The starting design was a nanobody modelled against an SHSP domain-containing protein from Ignicoccus. Its framework lay along one target strand, with the CDR loops reaching over the neighbouring surface. All structures and binding effects described here were computed, and none was measured.

Target sequence: MVRVSPNGKAEPLHTVFDLPDRVEILIDLPLADEKSLTVSLYQKTLKVRAKLREKILIGGYEVEEYVKIMKIPEDVDEEYELEIVNREGPIVVIVFPKAARP

Starting nanobody: EVQLVESGGGLVQTGGSLRLSCTASGSRHSPFPPGWYRQVPGTQYELVAGIDYGKFVWYEDSVKGRFTISRDNAKNTLYLQMNSLKPEDTGMYYCAGMPLESWNGSWGQGTQVTVSS

Computed backbone of the complex, before any changes:
């Protein structure tokens, strides 16, 4: 669910893609300052933050920072890879291998 | 590497319809962009419609009932069907994933929608 607050923060759009061997989390960060991007994982809680170079309207609110906090699936390895799938830098893909072994 | 191309814009009269497409190439297994954004002349960029968590559809209030976002996974394409268009819908429309050249504070190529009265 898209969430936005009057304090200039919004939860960005994201997609979770559940594959046989991995989970991919795509987070859409339009207008984000790539150098401000932070990604952390603590106790199965993923936190992604980025400041915007230019404000954007979401639901009528001016947004200047994206903040995404979510639990990761139980069946994945917490050792993740971070990649920028497009070369433009506004999309972050976080890849969690599945922990189960054949 | 994912490449994102917007298309389907044009000039239409009030009440007309357009269908925007955003095609992702270069990855068949990665999620493609989840949303459409626009800049109406003289205003900020805004989120128009999105598919959050891959299934929850969101619309800006001003387009609810007129616009429909959808996705064709086989074609890696995100669509925006725009019906009952109004002059206020005029603007440049973008899917997610701005090109690097646009990182300096402007969106990439986009597709222009112009609605005449």

Numbering runs sequentially along each chain, without an antibody scheme. Framework Tyr45 and Leu47 made backbone hydrogen bonds with target Leu57, while Tyr37 hydrogen-bonded to target Asp28. In CDR2, Asp52 and Tyr53 held target His14. CDR1 rested on target Leu13, Leu26 and Asp28, and CDR3 on target Leu31 and Glu88. Every swap below was in the binder, and this design was the first running best.

## Step 1: G50L and N104Y

With G50L and N104Y, the binder was predicted to be far looser than the running best. Gly50 in CDR2 had grazed target Leu13, and Asn104 in CDR3 had no lasting contact. The variant found no reliable pose. Leucine may have needed room that glycine had left free.

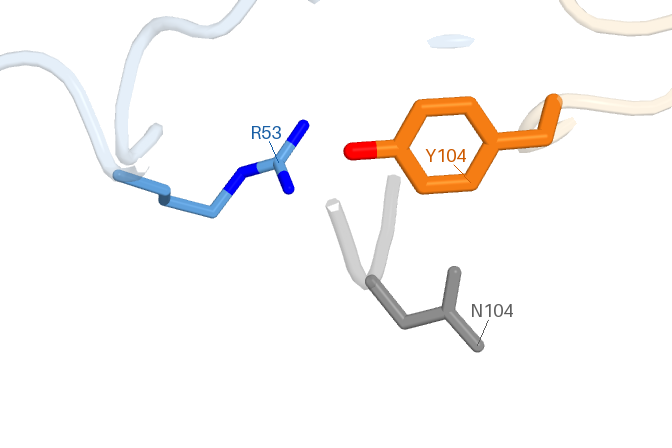
N104Y near target Arg53, overlaid on the earlier pose, with the old side chain gray, the new one orange and target residues blue. Throughout, dashed lines are the polar contacts of just the one model drawn; the text counts only contacts that most of the models share.

## Step 2: M98F and N104F

M98F with N104F was a large predicted setback. Met98 in CDR3 had packed against target Leu31, while Asn104 was free. No dependable placement emerged, perhaps because a rigid ring could not follow methionine's flexible path, though either swap could have been responsible.

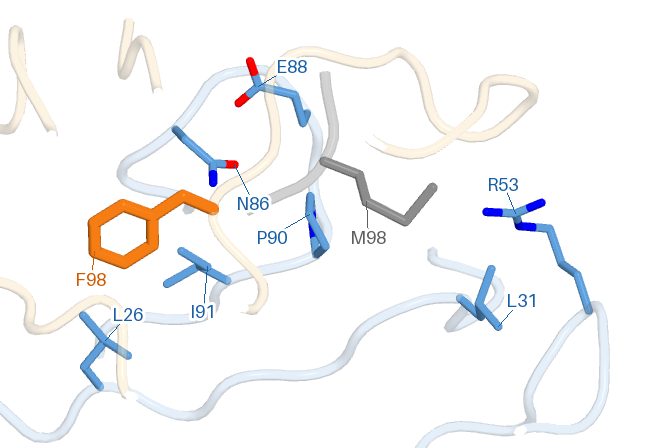
M98F overlaid on the earlier pose, near target Leu26, Leu31 and Ile91.

## Step 3: G50D and S106A

The short version for G50D and S106A: much worse predicted binding. Ser106 in CDR3 had no regular target partner, and the variant's position was uncertain. A carboxylate beside hydrophobic target Leu13 was the plausible cost.

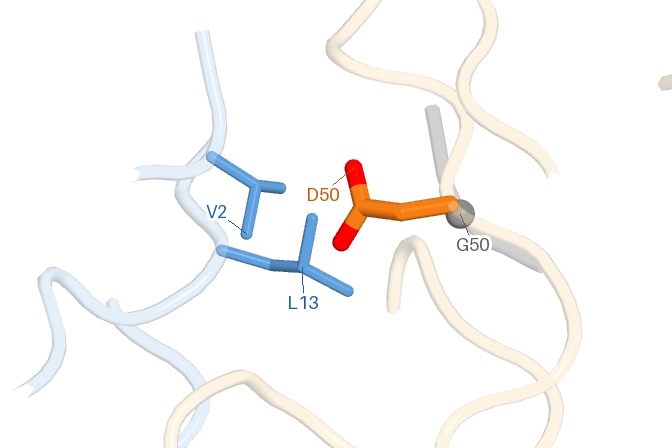
G50D overlaid on the earlier pose, near target Val2 and Leu13.

## Step 4: D52G and G97S

D52G and G97S left the modelled binder far looser than the running best, with no trustworthy pose. Asp52 had hydrogen-bonded to target His14 and the Met1 backbone, and glycine offered no side chain for that job. Gly97 in CDR3 had only brushed target Asp28, Asn86 and Ile91.

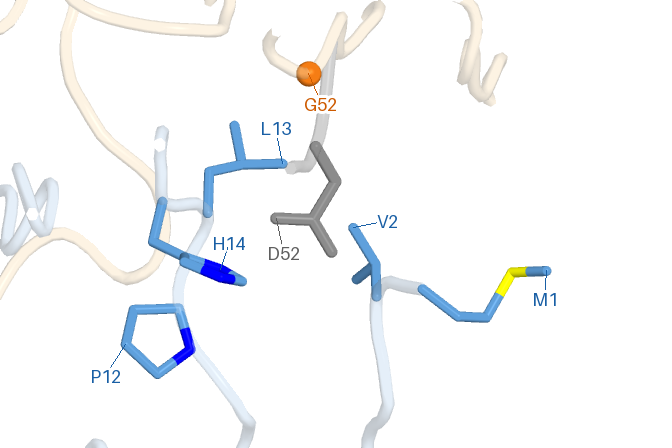
D52G overlaid on the earlier pose, near target Met1, Leu13 and His14.

## Step 5: P31F and D52Y

P31F with D52Y was computed to be a major setback. Pro31 in CDR1 had packed on target Leu26, and no convincing complex formed after the swaps. Losing Asp52 was common to this step and the previous one, suggesting that its short, polar side chain mattered.

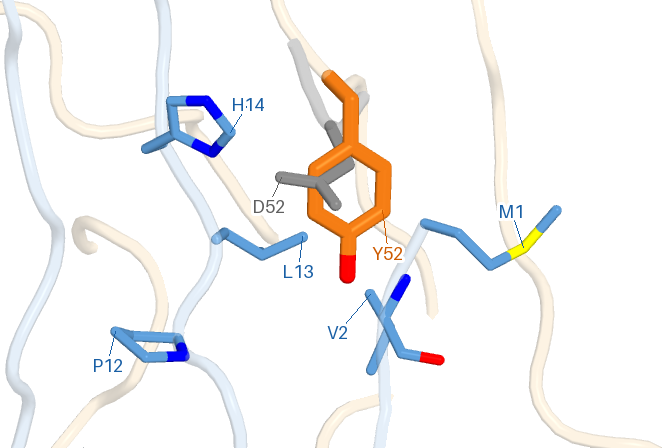
D52Y overlaid on the earlier pose, near target Met1, Leu13 and His14.

## Step 6: Y53G and P99R

The short version for Y53G and P99R: better predicted binding. Gly53 gave up tyrosine's packing on target His14 but kept the backbone hydrogen bond. Neighbouring Asp52 gained a salt bridge to target Lys68, while also nearing the like-charged target Glu11. Position 99 in CDR3 made no sustained contact before or after. Removing the ring may have let CDR2 settle, but neither swap was tested alone. Both were carried forward as the new running best.

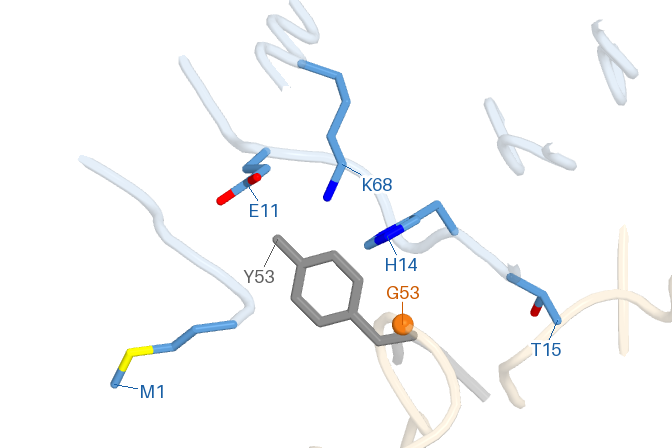
Y53G with target Glu11, His14 and Lys68.

## Step 7: G53S and S106G

With G53S and S106G, the binder was predicted to be looser than the running best. Ser53 kept the backbone bond and added packing on target His14, but Asp52 moved away from target Lys68 and Glu11. Position 106 stayed out of contact. Even a small side chain at 53 may have shifted the loop.

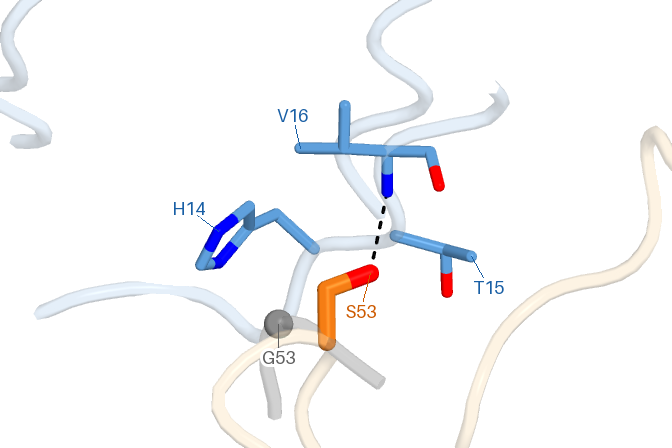
G53S with target His14, Thr15 and Val16.

## Step 8: P31N and D52F

P31N with D52F was a severe setback in the predictions, and its pose was unresolved. Pro31 had by now only skimmed target Phe17 and Leu26. Phenylalanine at 52 could supply neither aspartate's hydrogen bonds nor its salt bridge, a likely contributor.

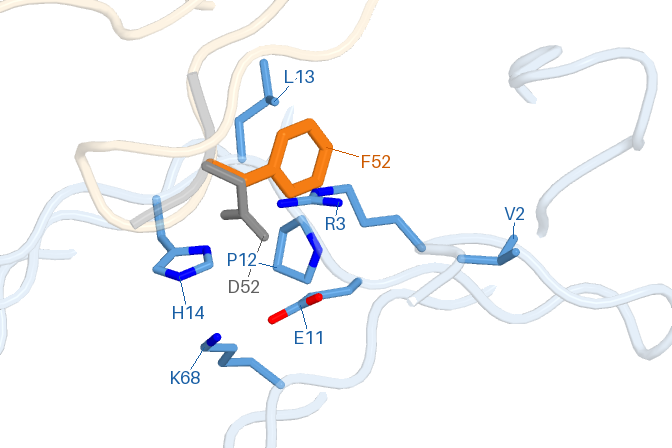
D52F with target Glu11, His14 and Lys68.

## Step 9: P33K and G53S

The short version for P33K and G53S: far worse computed binding, with no settled placement. Pro33 in CDR1 had made no consistent target contact. Since Ser53 had retained a pose in step 7, suspicion fell on losing a proline that may have shaped CDR1.

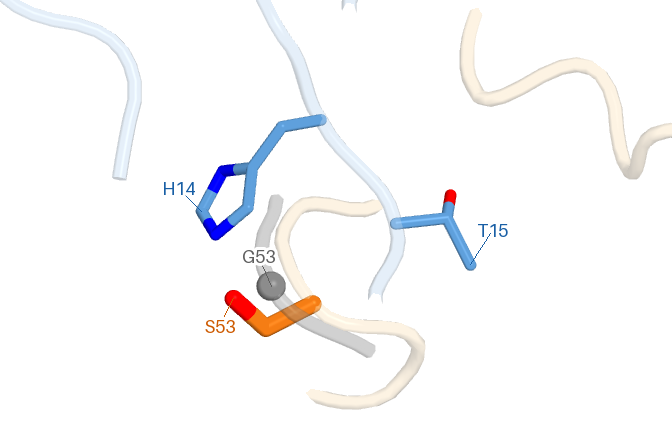
G53S with target His14 and Thr15.

## Step 10: P31K and D52Y

P31K and D52Y made the binder far looser than the running best in the model, which could not place it reliably. The pair again removed Asp52's hold on target His14, and put a charge where Pro31 had faced hydrophobic target Phe17 and Leu26. Either could have hurt.

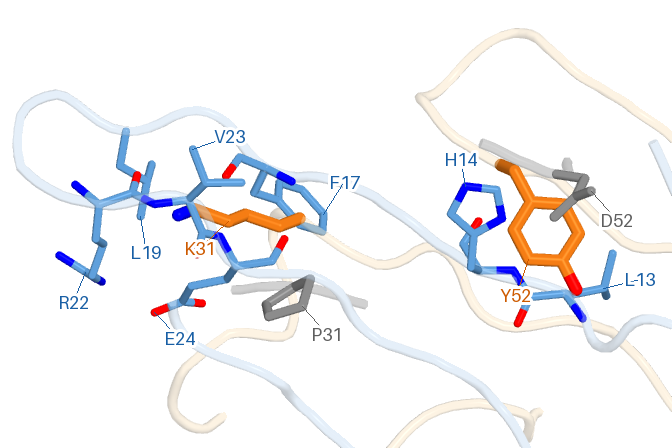
D52Y and P31K overlaid on the earlier pose, with target His14, Phe17 and Glu24.

## Step 11: G53N and W58N

G53N with W58N was a large predicted setback. Trp58 in CDR2 had covered target Val2, Ile58 and Gly59, whereas Asn58 merely brushed target Met1 and Val2. Asn53 added a hydrogen bond to target His14, and binder His29 reached target Arg22, but Asp52 lost its salt bridge. The new contacts apparently could not offset those losses.

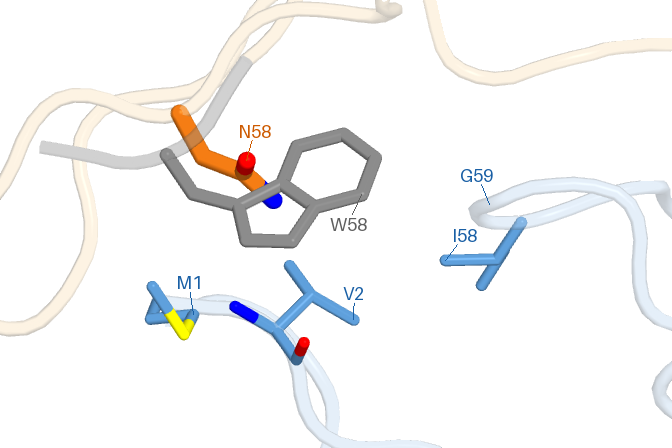
W58N with target Met1, Val2, Ile58 and Gly59.

## Step 12: S102T and N104R

The short version for S102T and N104R: essentially no predicted change. Both CDR3 positions lost a faint touch on target Glu88. Binder His29 gained a hydrogen bond to target Glu24, and Asp52 engaged target Val2 while leaving Glu11. These positions seemed peripheral, and the swaps were not kept.

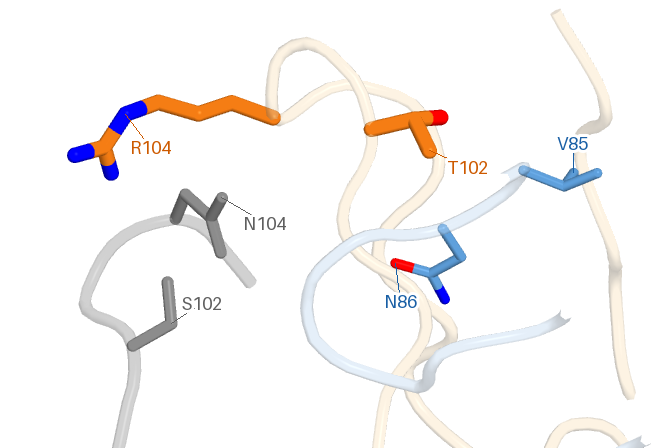
S102T and N104R near target Val85 and Asn86, with the old binder overlaid on the new pose.

## Step 13: P33K and W58I

With P33K and W58I, the binder was expected to be far looser than the running best, and no credible pose appeared. Isoleucine was hydrophobic but probably too small to cover target Val2, Ile58 and Gly59 as tryptophan had. Losing Pro33 was an equally possible cause.

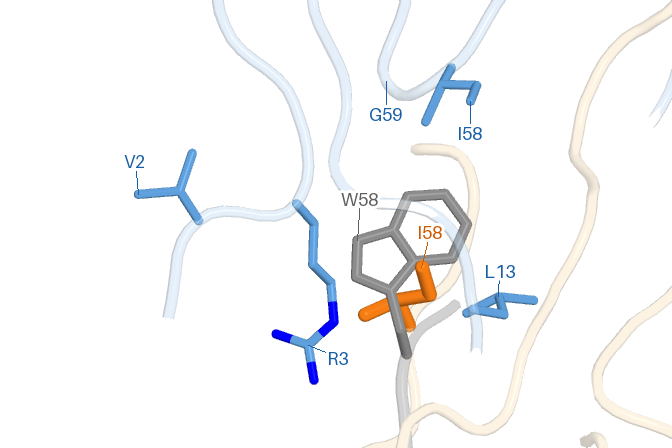
W58I with target Val2, Ile58 and Gly59.

## Step 14: R28I and P34M

R28I with P34M was a major computed setback that left the placement unclear. In the running best, CDR1's Arg28 formed salt bridges with target Glu24 and Glu83, and Pro34 packed on target Leu13 and Asp28. Isoleucine could not pair with those glutamates, and methionine lacked proline's compact rigidity.

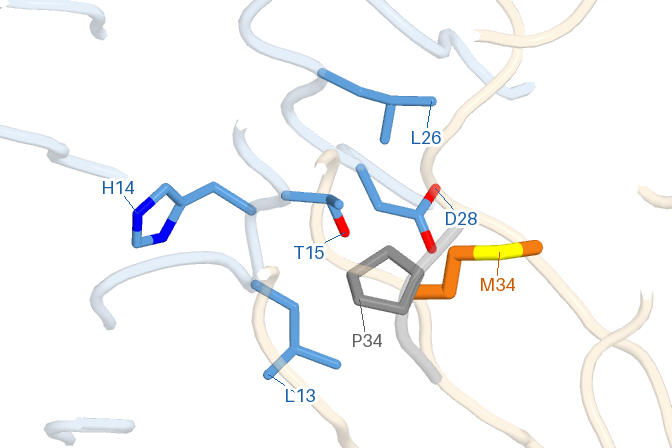
P34M overlaid on the earlier pose, near target Leu13, Leu26 and Asp28.

## Step 15: G53L and L100R

The short version for G53L and L100R: much worse modelled binding. Leu100 in CDR3 had no lasting contact in the running best, and Arg100 gained a salt bridge to target Glu83. Leu53 kept the backbone bond and packed on target His14, while Asp52 again lost target Lys68. The contacts did not explain so large a drop.

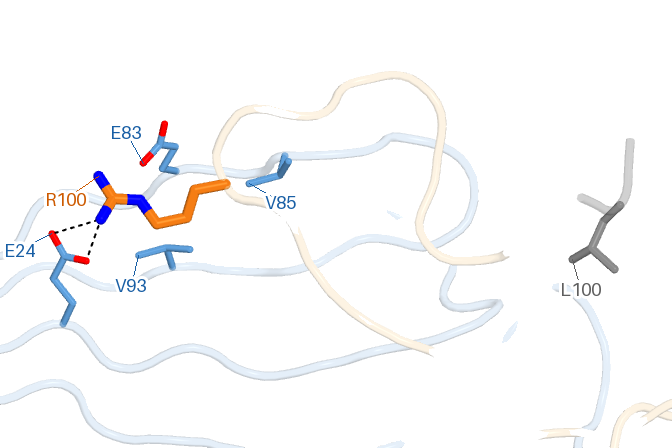
L100R near target Glu24 and Glu83, with the old binder overlaid on the new pose.

## Step 16: S30D and G35M

S30D and G35M gave a binder predicted to be far looser than the running best, without a well-defined pose. In CDR1, Ser30 had packed on target Phe17 and Gly35 had grazed target Leu13. A negative charge against an aromatic ring and added bulk at 35 were both plausible penalties.

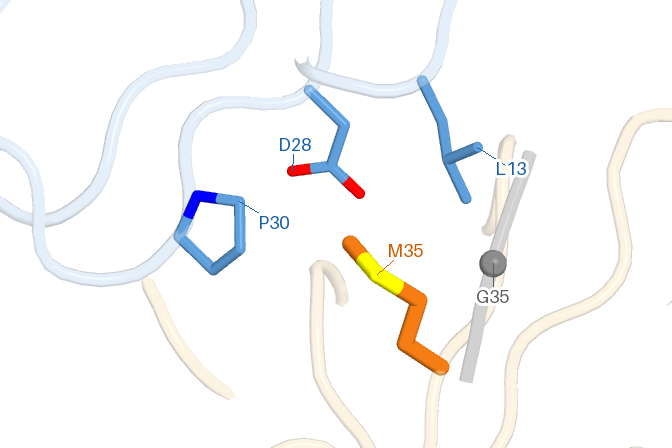
G35M with target Leu13, Asp28 and Pro30.

## Step 17: G35Q and L100R

G35Q with L100R was a large predicted setback, and the binder could not be placed with confidence. Arg100 had allowed a pose in step 15. Polar glutamine at 35 fared as hydrophobic methionine had, hinting at too little space beside target Leu13.

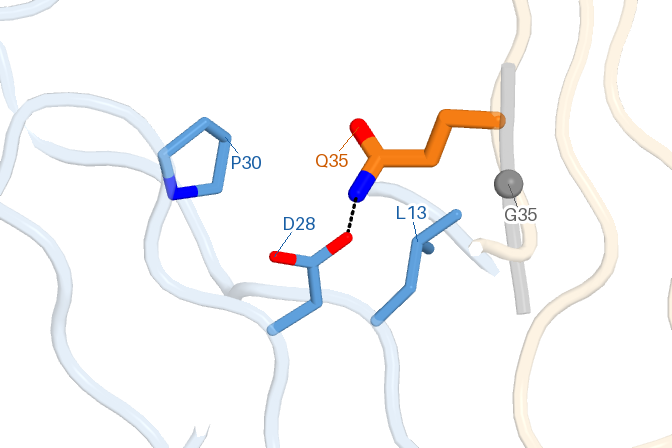
G35Q with target Leu13, Asp28 and Pro30.

## Step 18: G50M and M98I

The short version for G50M and M98I: far worse predicted binding, with no reliable complex. Met98 had been resting on target Pro30, and branched isoleucine may have fitted poorly there. Methionine also joined leucine and aspartate as replacements for Gly50 that accompanied a lost pose, consistent with crowding near target Leu13.

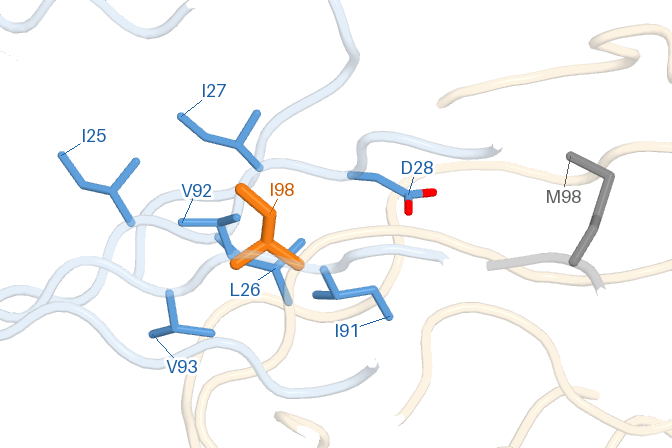
M98I overlaid on the earlier pose, near target Leu26, Asp28 and Ile91.

## Step 19: P31F and G105S

With P31F and G105S, the binder was predicted to be tighter than the running best, and both swaps were kept. Where Pro31 had skimmed target Phe17 and Leu26, Phe31 packed against target Leu26, Val85 and Ile91. Ser105 in CDR3 lost glycine's slight touch on target Glu88. Filling the hydrophobic patch was the likeliest explanation, though it was not isolated, and it suggested that D52Y had been the problem in step 5. Asp52's salt bridge to target Lys68 disappeared, so that contact was evidently dispensable.

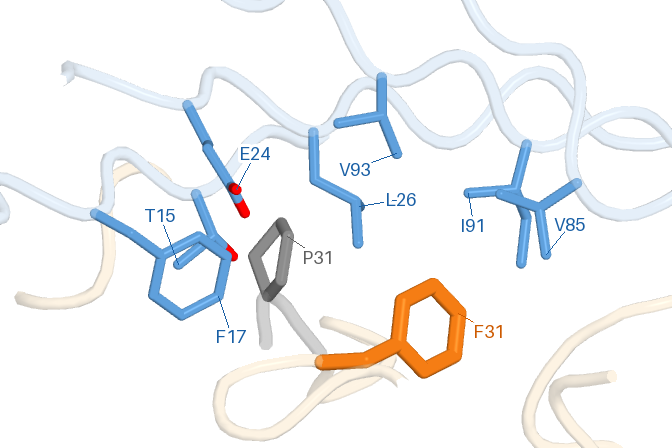
P31F with target Phe17, Leu26, Val85 and Ile91.

## The resulting design

The overall best carried P31F, Y53G, P99R and G105S. Its predicted binding was far better than the start's, and its modelled interface was confident.

Final nanobody: EVQLVESGGGLVQTGGSLRLSCTASGSRHSFFPPGWYRQVPGTQYELVAGIDGGKFVWYEDSVKGRFTISRDNAKNTLYLQMNSLKPEDTGMYYCAGMRLESWNSSWGQGTQVTVSS

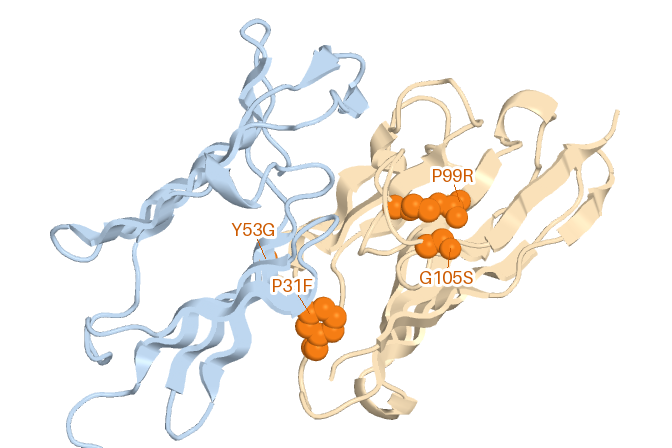
The whole final complex, with the target pale blue, the binder pale orange and side chains that differ from the start as orange spheres.

## What this target wanted

The predictions favored hydrophobic cover on two target patches: Leu26, Val85 and Ile91 under binder Phe31, and Val2, Ile58 and Gly59 under binder Trp58. Around these, they favored a positive Arg28 for target Glu24 and Glu83, a short polar Asp52 and the Gly53 backbone for target His14, compact Pro34 on target Leu13, and flexible Met98 on target Pro30 and Leu31. The framework contacts persisted and were never varied: Tyr45 and Leu47 with target Leu57, Tyr37 with target Asp28, and Gln44 with target Glu62.

The predictions disfavored adding side chains at binder Gly35, Gly50 and Gly53, replacing Asp52, Pro33 or Pro34, and shrinking Trp58. Because swaps always came in pairs, these remained inferences about single positions. An extra hydrogen bond or salt bridge was no guarantee of better predicted binding.